The patch covered by this nanobody lies on a DUF6968 domain-containing protein from Oxalobacteraceae. It takes in one face of a helix, several neighbouring strands and their loops, and mixes hydrophobic side chains with charged ones. Every structure described here, and every rise, fall or tie in binding, was computed rather than measured.

Target sequence: MKIENPTIIATEEIIWLREDGDEILIQANVGKPYEQVGAWACPAALIGVDGRYPDIVGGSSMQALHLAIRLIRQRLEHLIDAGEVLLYRNDRNCRWDLDSLNTSFGLG

Starting nanobody: EVQLVESGGGLVQPGGSLRLSCTTSTSLSNVIVIGWYRQAPGKQRELVASISYGGRKYYADSMKGRFTISRDNARNTVFLEMNNLTTEDTAVYYCNADVLEAFRGPVDYWGQGTQVTVSS

Computed backbone of the complex, before any changes:
């Protein structure tokens, strides 16, 4: 399920430098968790890579939020492990690596 | 528990073609990313190709232009078309998927693998 017009509460912007020199702006978005019957759900997206995910279901607002962030981190890690070049938007000389993923998104 | 079942492997001559299939026991609408890895004897498992939730396809550089990944959502199946095969493509090919599960988030699943052998 995807809630209409989610309130975005956190964003990370990442430059994906392609082999052909093309740049894709990745937007990692997390929305405000909301209550469902017997559960919580958290909007999440990785625009430029996977698009908007189904809202992430957890047993609490905290768990739904945590699982949403963990999904985003995992997908960014997949790109890094595949050899893709991910740059900081505010410092094109700085690359994302596993240490920066852990700092910004937590341990996987 | 989600099951991934590969098929389509076998013996083929250099220059030949094969199509691998991977059928999931869950709807592809629950799959964040699905694709193929391969592992040759004595080598590390490597990504071959994948297709993301939004439909973006990824190919490792060495497969680019020779391999095509596609999906059929109605049949919960992902295909790998492999063309112009060489002996260096000999490996076990594994289906891999990250499935979004309620209360768990993304959960990683692997198939049992299917052997592809390219020889004269």
């Amino acid at each position: 399920m995807k809630i209409e017009n989610p309130t975005i509460i956190a964003t990370e912007e990442i430059i994906w430098l392609r082999e052909d020199g093309d740049e894709i702006l990745i937007q990692a978005n997390v929305g405000k968790p909301y209550e469902q019957v017997g559960a919580w759900a958290c909007p999440a997206a990785l625009i430029g890579v996977d698009g908007r995910y189904p809202d992430i279901v957890g047993g609490s607002s905290m768990q739904a939020l945590h699982l949403a962030i963990r999904l985003i981190r995992q997908r960014l890690e997949h790109l890094i492990d595949a050899g893709e070049v991910l740059l900081y938007r505010n410092d094109r000389n700085c690359r994302w690596d596993l240490d920066s993923l852990n700092t910004s998104f937590g341990l996987g | 528990e989600v099951q991934l079942v590969e098929s389509g492997g076998g013996l083929v001559q250099p220059g030949g073609s094969l199509r691998l299939s991977c059928t999931t026991s869950t709807s592809l609408s629950n799959v964040i990313v699905i694709g193929w890895y391969r592992q040759a004897p004595g080598k590390q498992r490597e990504l071959v190709a994948s297709i993301s939730y939004g439909g973006r396809k990824y190919y490792a550089d060495s497969m680019k232009g020779r391999f095509t990944i596609s999906r059929d959502n109605a049949r919960n199946t992902v295909f790998l078309e492999m063309n112009n095969l060489t002996t260096e493509d000999t490996a076990v090919y594994y289906c891999n998927a990250d499935v979004l599960e309620a209360f768990r988030g993304p959960v990683d699943y692997w198939g049992q693998g299917t052997q592809v052998t390219v020889s004269s």

Residues are numbered sequentially along each chain, not by an antibody scheme. Each trial made replacements in the running best.

## Trial 1: L100F

After L100F, the binder was predicted to hold the target far more loosely than the starting design did. In CDR3, L100 had packed against the target's P54 and I56, but with phenylalanine the binder found no reliable pose. The rigid ring may have been too bulky.

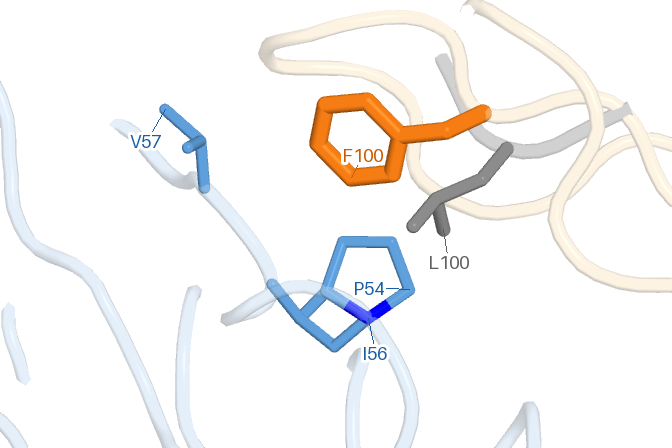
L100F beside target P54, I56 and V57, with the old side chain gray, the new one orange and target residues blue. In every panel, a dashed line is a polar contact in that particular model; the discussion ignores those that don't recur across predictions.

## Trial 2: F103I

F103I probably left the binder gripping much less tightly, going by the prediction. This CDR3 phenylalanine had covered the target's A39, V57, G58 and G59. Isoleucine kept the backbone hydrogen bond to V57 but packed only on G58. Such an open, glycine-rich surface seems to suit a broad ring.

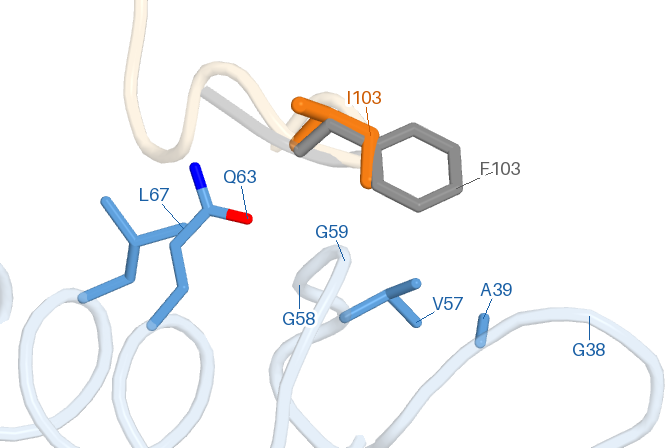
F103I near target A39, V57, G58 and G59.

## Trial 3: I32Q

Predicted affinity following I32Q turned out far lower. In CDR1, I32 had nestled against the target's Y53, L71 and R75, and the glutamine variant could not be placed with confidence. A polar amide was presumably a poor match for that largely hydrophobic contact.

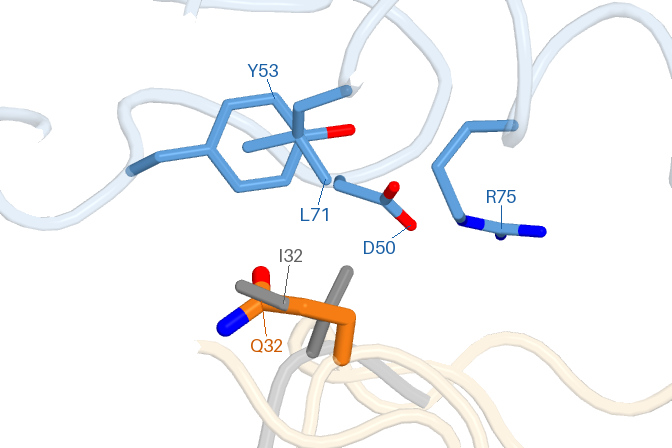
I32Q among target Y53, L71 and R75.

## Trial 4: Y58I

Introducing Y58I raised the binder's predicted affinity, making this the running best. The CDR2 tyrosine had packed against and hydrogen-bonded to the target's A82 and E84, at the end of the helix. Isoleucine instead leaned on the target's W16, a hydrophobic contact that apparently outweighed the lost bonds.

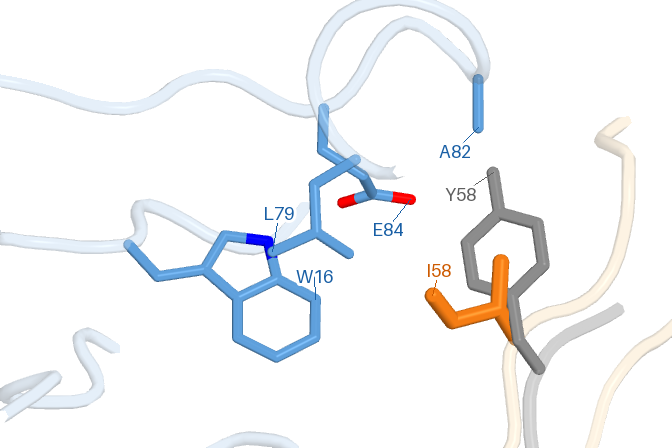
Y58I with target W16, L79, A82 and E84.

## Trial 5: V33Q and L100I

After V33Q and L100I, the modelled hold was looser than the running best's. In CDR1, Q33 kept valine's contact with target R75 and added H78, while I100 added target Y53 to P54 and I56. Binder S52 stopped packing on target D50, but these mostly richer contacts do not explain the decline.

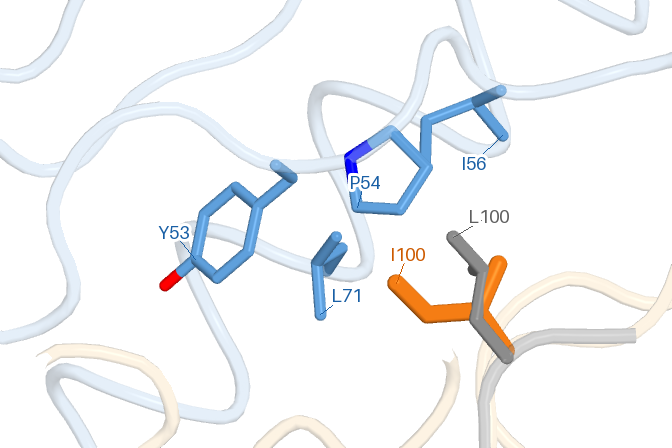
L100I against target Y53, P54, I56 and L71.

## Trial 6: V33T and I58P

V33T with I58P left predicted binding about as tight, and the running best stayed. Threonine, shaped much like valine, still rested on target R75, whereas proline lost W16. Other CDR2 contacts shifted, perhaps in compensation: R56 took over from S52 in hydrogen-bonding to the target's V49 backbone.

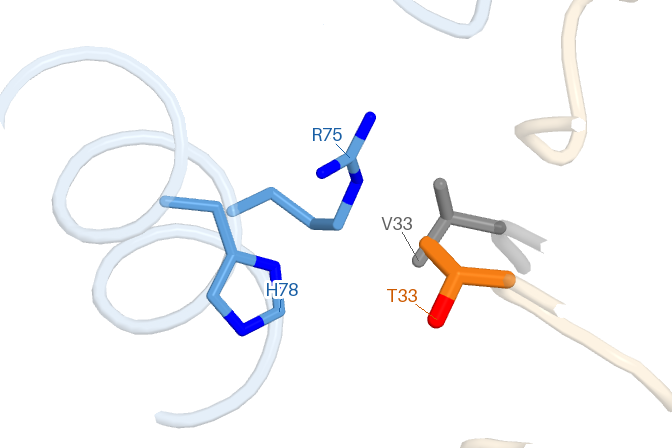
V33T next to target R75 and H78.

## Trial 7: Y53R

Computed affinity following Y53R came out far lower. The binder's Y53, in CDR2, had lain against target P54, and with arginine no convincing complex emerged. Aromatic rings pack well on proline, and a positive charge may also have been unwelcome near the target's K2 and R52.

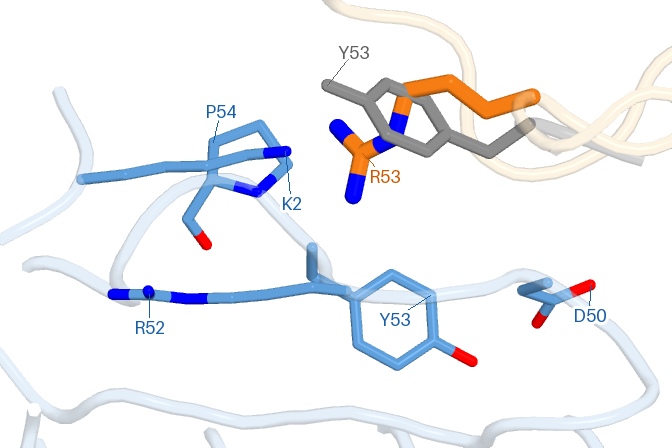
Y53R laid onto the earlier design's pose, near target K2, D50, R52 and P54.

## Trial 8: I32V and P106A

Introducing I32V and P106A increased predicted affinity, and both were carried forward. V32 still met the target's Y53, L71 and R75. In CDR3, A106 only grazed L71 and Q74, where proline had packed, while binder I58 gained target L79. Smaller side chains may have let the binder settle differently, though neither replacement can be credited alone.

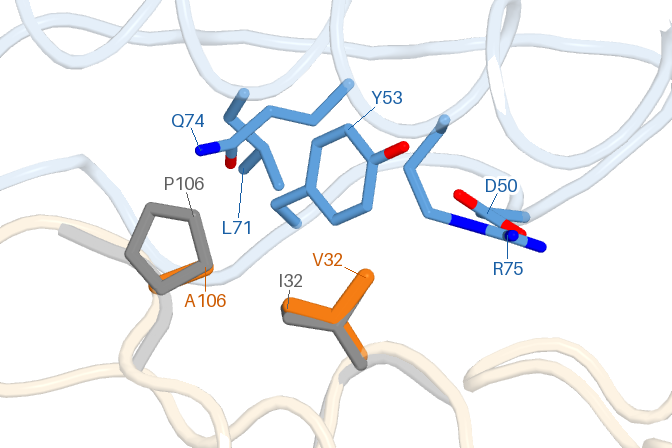
I32V and P106A facing target Y53, L71, Q74 and R75.

## Trial 9: R56F and F103Y

After R56F and F103Y, the binder was expected to hold on more loosely. Y103 preserved the phenylalanine's contacts. In CDR2, F56 still touched target W16 but lost arginine's packing on V49 and its hydrogen bond to the G48 backbone. That made position 56 the likelier cause, although tyrosine's hydroxyl could have contributed.

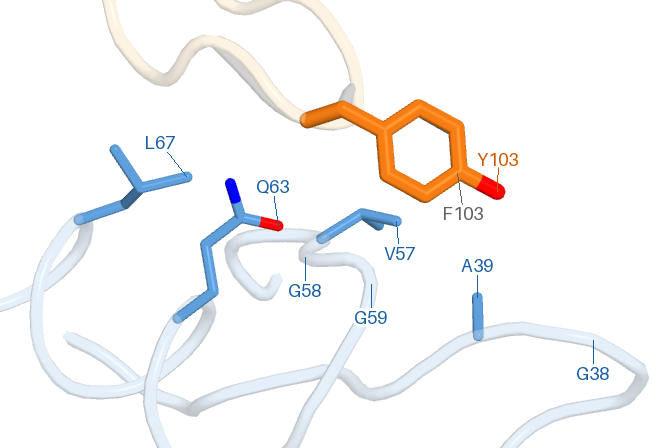
F103Y over target A39, V57, G58 and G59.

## Trial 10: S29D and R56F

S29D with R56F probably left binding less tight, according to the prediction. Position 29 in CDR1 merely brushed target P54 as either serine or aspartate. This time F56 lost W16 too and only skimmed G48 and V49, again suggesting that a ring could not stand in for arginine.

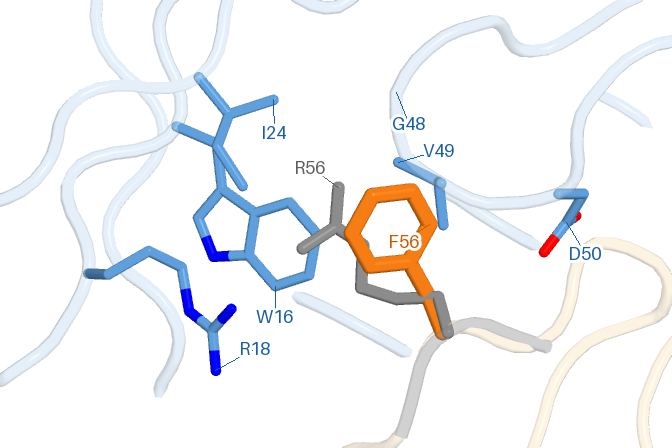
R56F near target W16, R18, G48 and V49.

## Trial 11: V32I and R56D

Predicted affinity following V32I and R56D turned out lower. I32 had the same partners as valine. D56 kept target W16 and turned a like-charge encounter with R18 into a salt bridge, but lost G48 and V49, while binder I58 slipped off W16. Arginine's reach may have mattered more than matching charges.

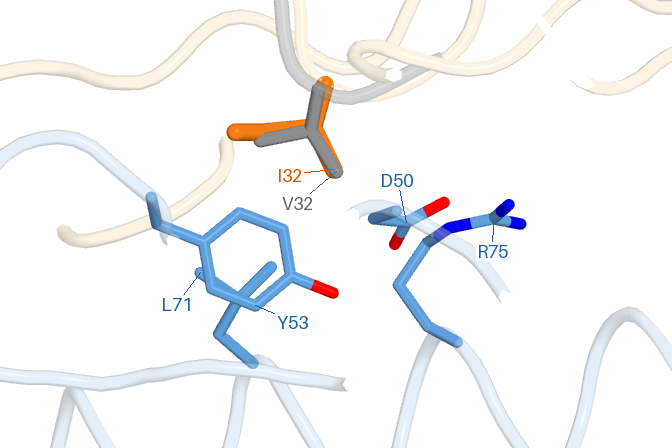
V32I amid target D50, Y53, L71 and R75.

## Trial 12: R104F and G105T

Introducing R104F and G105T sharply lowered predicted affinity. In CDR3, the backbone of R104 had hydrogen-bonded to target R70, and G105 had lain lightly beside L67 and R70. The variant had no dependable pose. Threonine may have distorted a turn that needed glycine, but the two effects could not be separated.

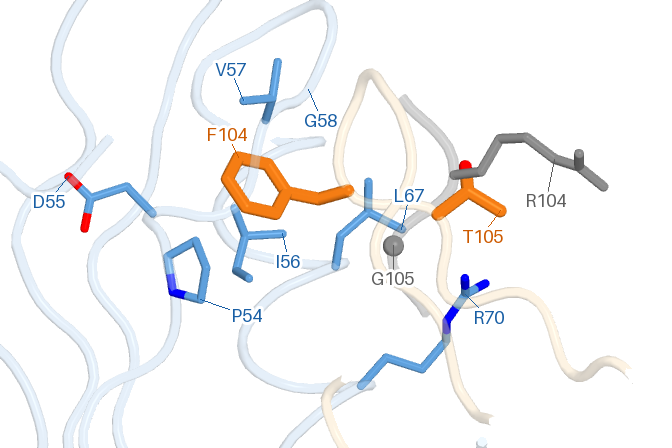
R104F and G105T laid onto the earlier design's pose, near target V57, L67 and R70.

## Trial 13: S52R and F103V

After S52R and F103V, the computed hold was far looser. S52, in CDR2, had hydrogen-bonded to the target's V49 backbone and packed on D50, while F103 had covered the stretch from V57 to G59. No credible pose remained. Either the long charged arginine or the missing ring could have been responsible.

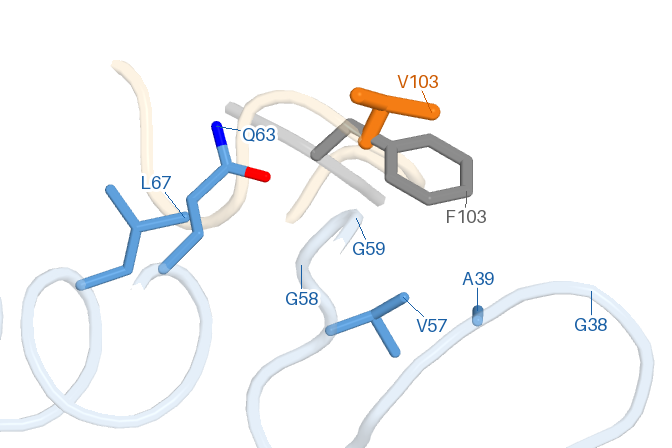
F103V beside target A39, V57, G58 and G59.

## Trial 14: V32I and R104K

V32I with R104K left expected binding roughly as tight, and neither was kept. I32 again met the target's Y53, L71 and R75. K104 retained the bond to target R70, which comes from the backbone and so need not depend on arginine.

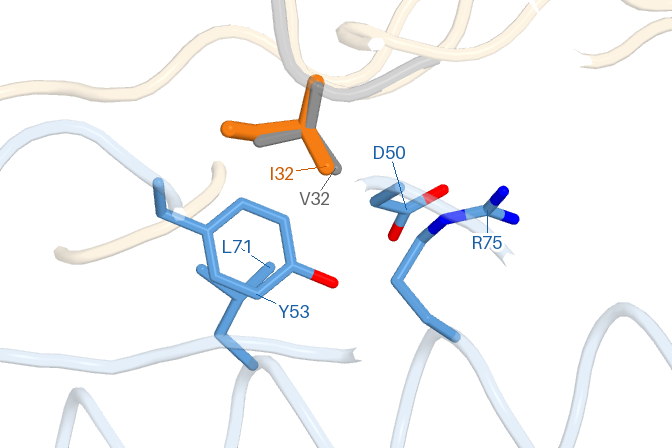
V32I in the vicinity of target Y53, L71 and R75.

## Trial 15: S52K

Modelled affinity following S52K proved far lower. Serine's contacts with target V49 and D50 gave way to an uncertain pose. As with arginine, a positive charge may have been hard to accommodate so near the target's R75 and hydrophobic L79.

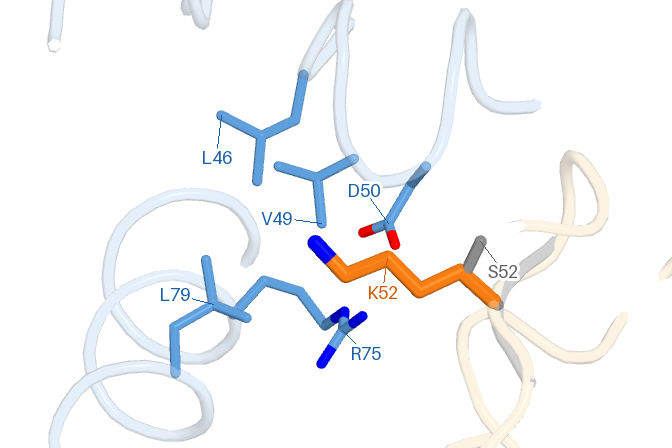
S52K laid onto the earlier design's pose, near target V49, D50, R75 and L79.

## Trial 16: S52L

Introducing S52L raised predicted affinity and gave a new running best. Leucine gave up serine's hydrogen bond and only lightly touched the target's V49, D50, H78 and L79, and binder G54 lost its bond to the D50 backbone. However, target H78 gained packing from binder V33 and framework L47, plus a hydrogen bond from binder S50. The benefit thus seemed indirect, with an uncharged side chain reseating its neighbours on the helix.

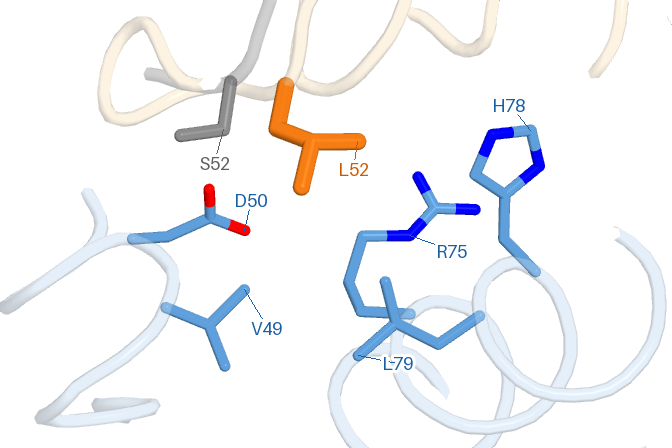
S52L with target V49, D50, H78 and L79.

## Trial 17: S50N and Y53R

After S50N and Y53R, the binder was predicted to hold far more loosely. In CDR2, N50 lost serine's bond to target H78, and binder V33 and L47 also left that histidine. R53 still packed on target D50 and Y53, but lost P54 and a backbone bond to D50, and sat near the like-charged K2. Both replacements plausibly hurt.

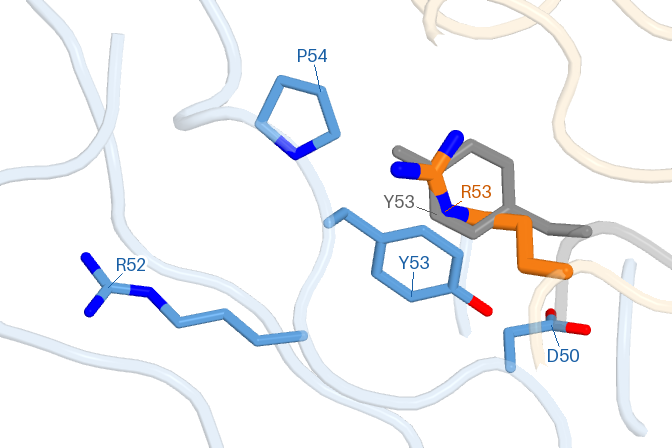
Y53R alongside target D50, R52, Y53 and P54.

## Trial 18: G105N

G105N probably left the binder much less tightly bound, as modelled. Asparagine packed on target R70, which glycine had scarcely touched, but the backbone bonds from binder R104 and A106 to R70 both disappeared. Glycine's value seemed to lie in letting the loop present its backbone to that arginine.

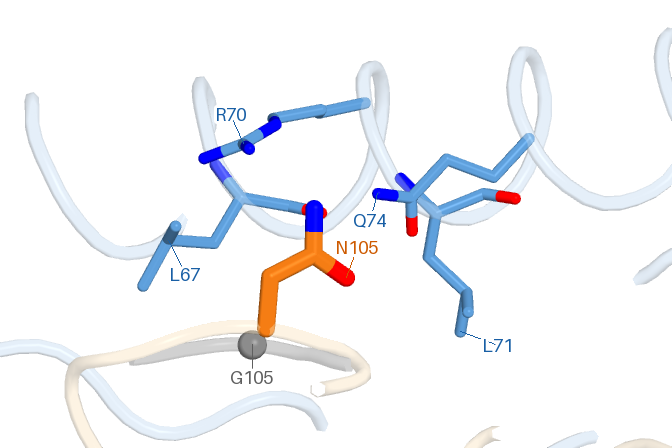
G105N by target L67, R70, L71 and Q74.

## Trial 19: I58Y

Predicted affinity following I58Y turned out lower. The restored tyrosine returned to target A82 and E84, hydrogen-bonding to the latter, and abandoned isoleucine's partners W16 and L79. Binder V33 and L47 also lost target H78. This mirrored trial 4, suggesting that compact hydrophobic packing suited the position better.

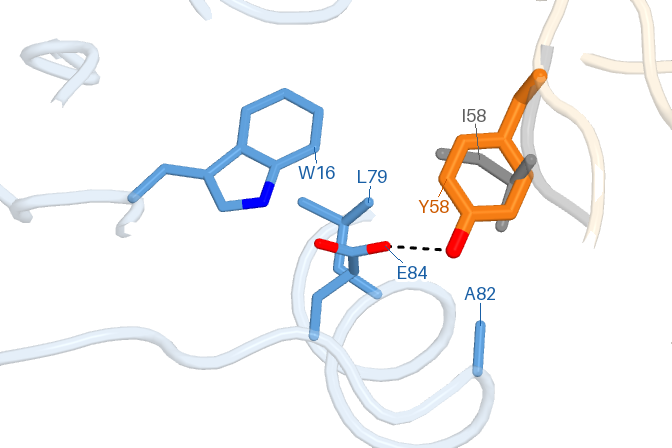
I58Y amid target W16, L79, A82 and E84.

## What the target wants

The best design overall came from trial 16 and carried I32V, S52L, Y58I and P106A. It had a confidently modelled interface and was predicted to bind far better than the start.

Final nanobody: EVQLVESGGGLVQPGGSLRLSCTTSTSLSNVVVIGWYRQAPGKQRELVASILYGGRKIYADSMKGRFTISRDNARNTVFLEMNNLTTEDTAVYYCNADVLEAFRGAVDYWGQGTQVTVSS

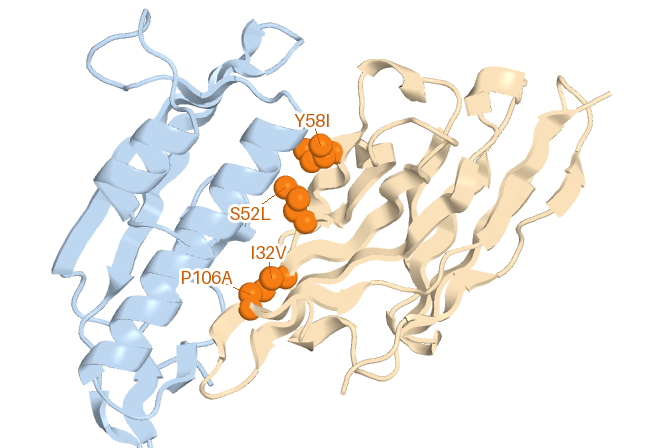
The whole final complex, with the target pale blue, the binder pale orange and side chains that differ from the start as orange spheres.

The predictions favor a hydrophobic core to the interface: valine or isoleucine at binder position 32 against target Y53, L71 and R75, leucine at 100 on P54 and I56, and phenylalanine at 103 across A39 and V57 to G59. Beside that ring, they favor glycine at 105, with the neighbouring backbone free to bond to target R70.

In CDR2, they favor tyrosine at 53 on target P54, arginine at 56 reaching the G48 backbone, and isoleucine at 58 against W16 and L79. Leucine at 52 goes with binder V33, L47 and S50 gathering around target H78.

The predictions argue against positive charges at binder positions 52 and 53, glutamine at 32, a ring at 100, a small branched side chain at 103 and the loss of glycine at 105. They also caution against choosing a replacement for one new hydrogen bond or salt bridge when it disturbs the contacts around it.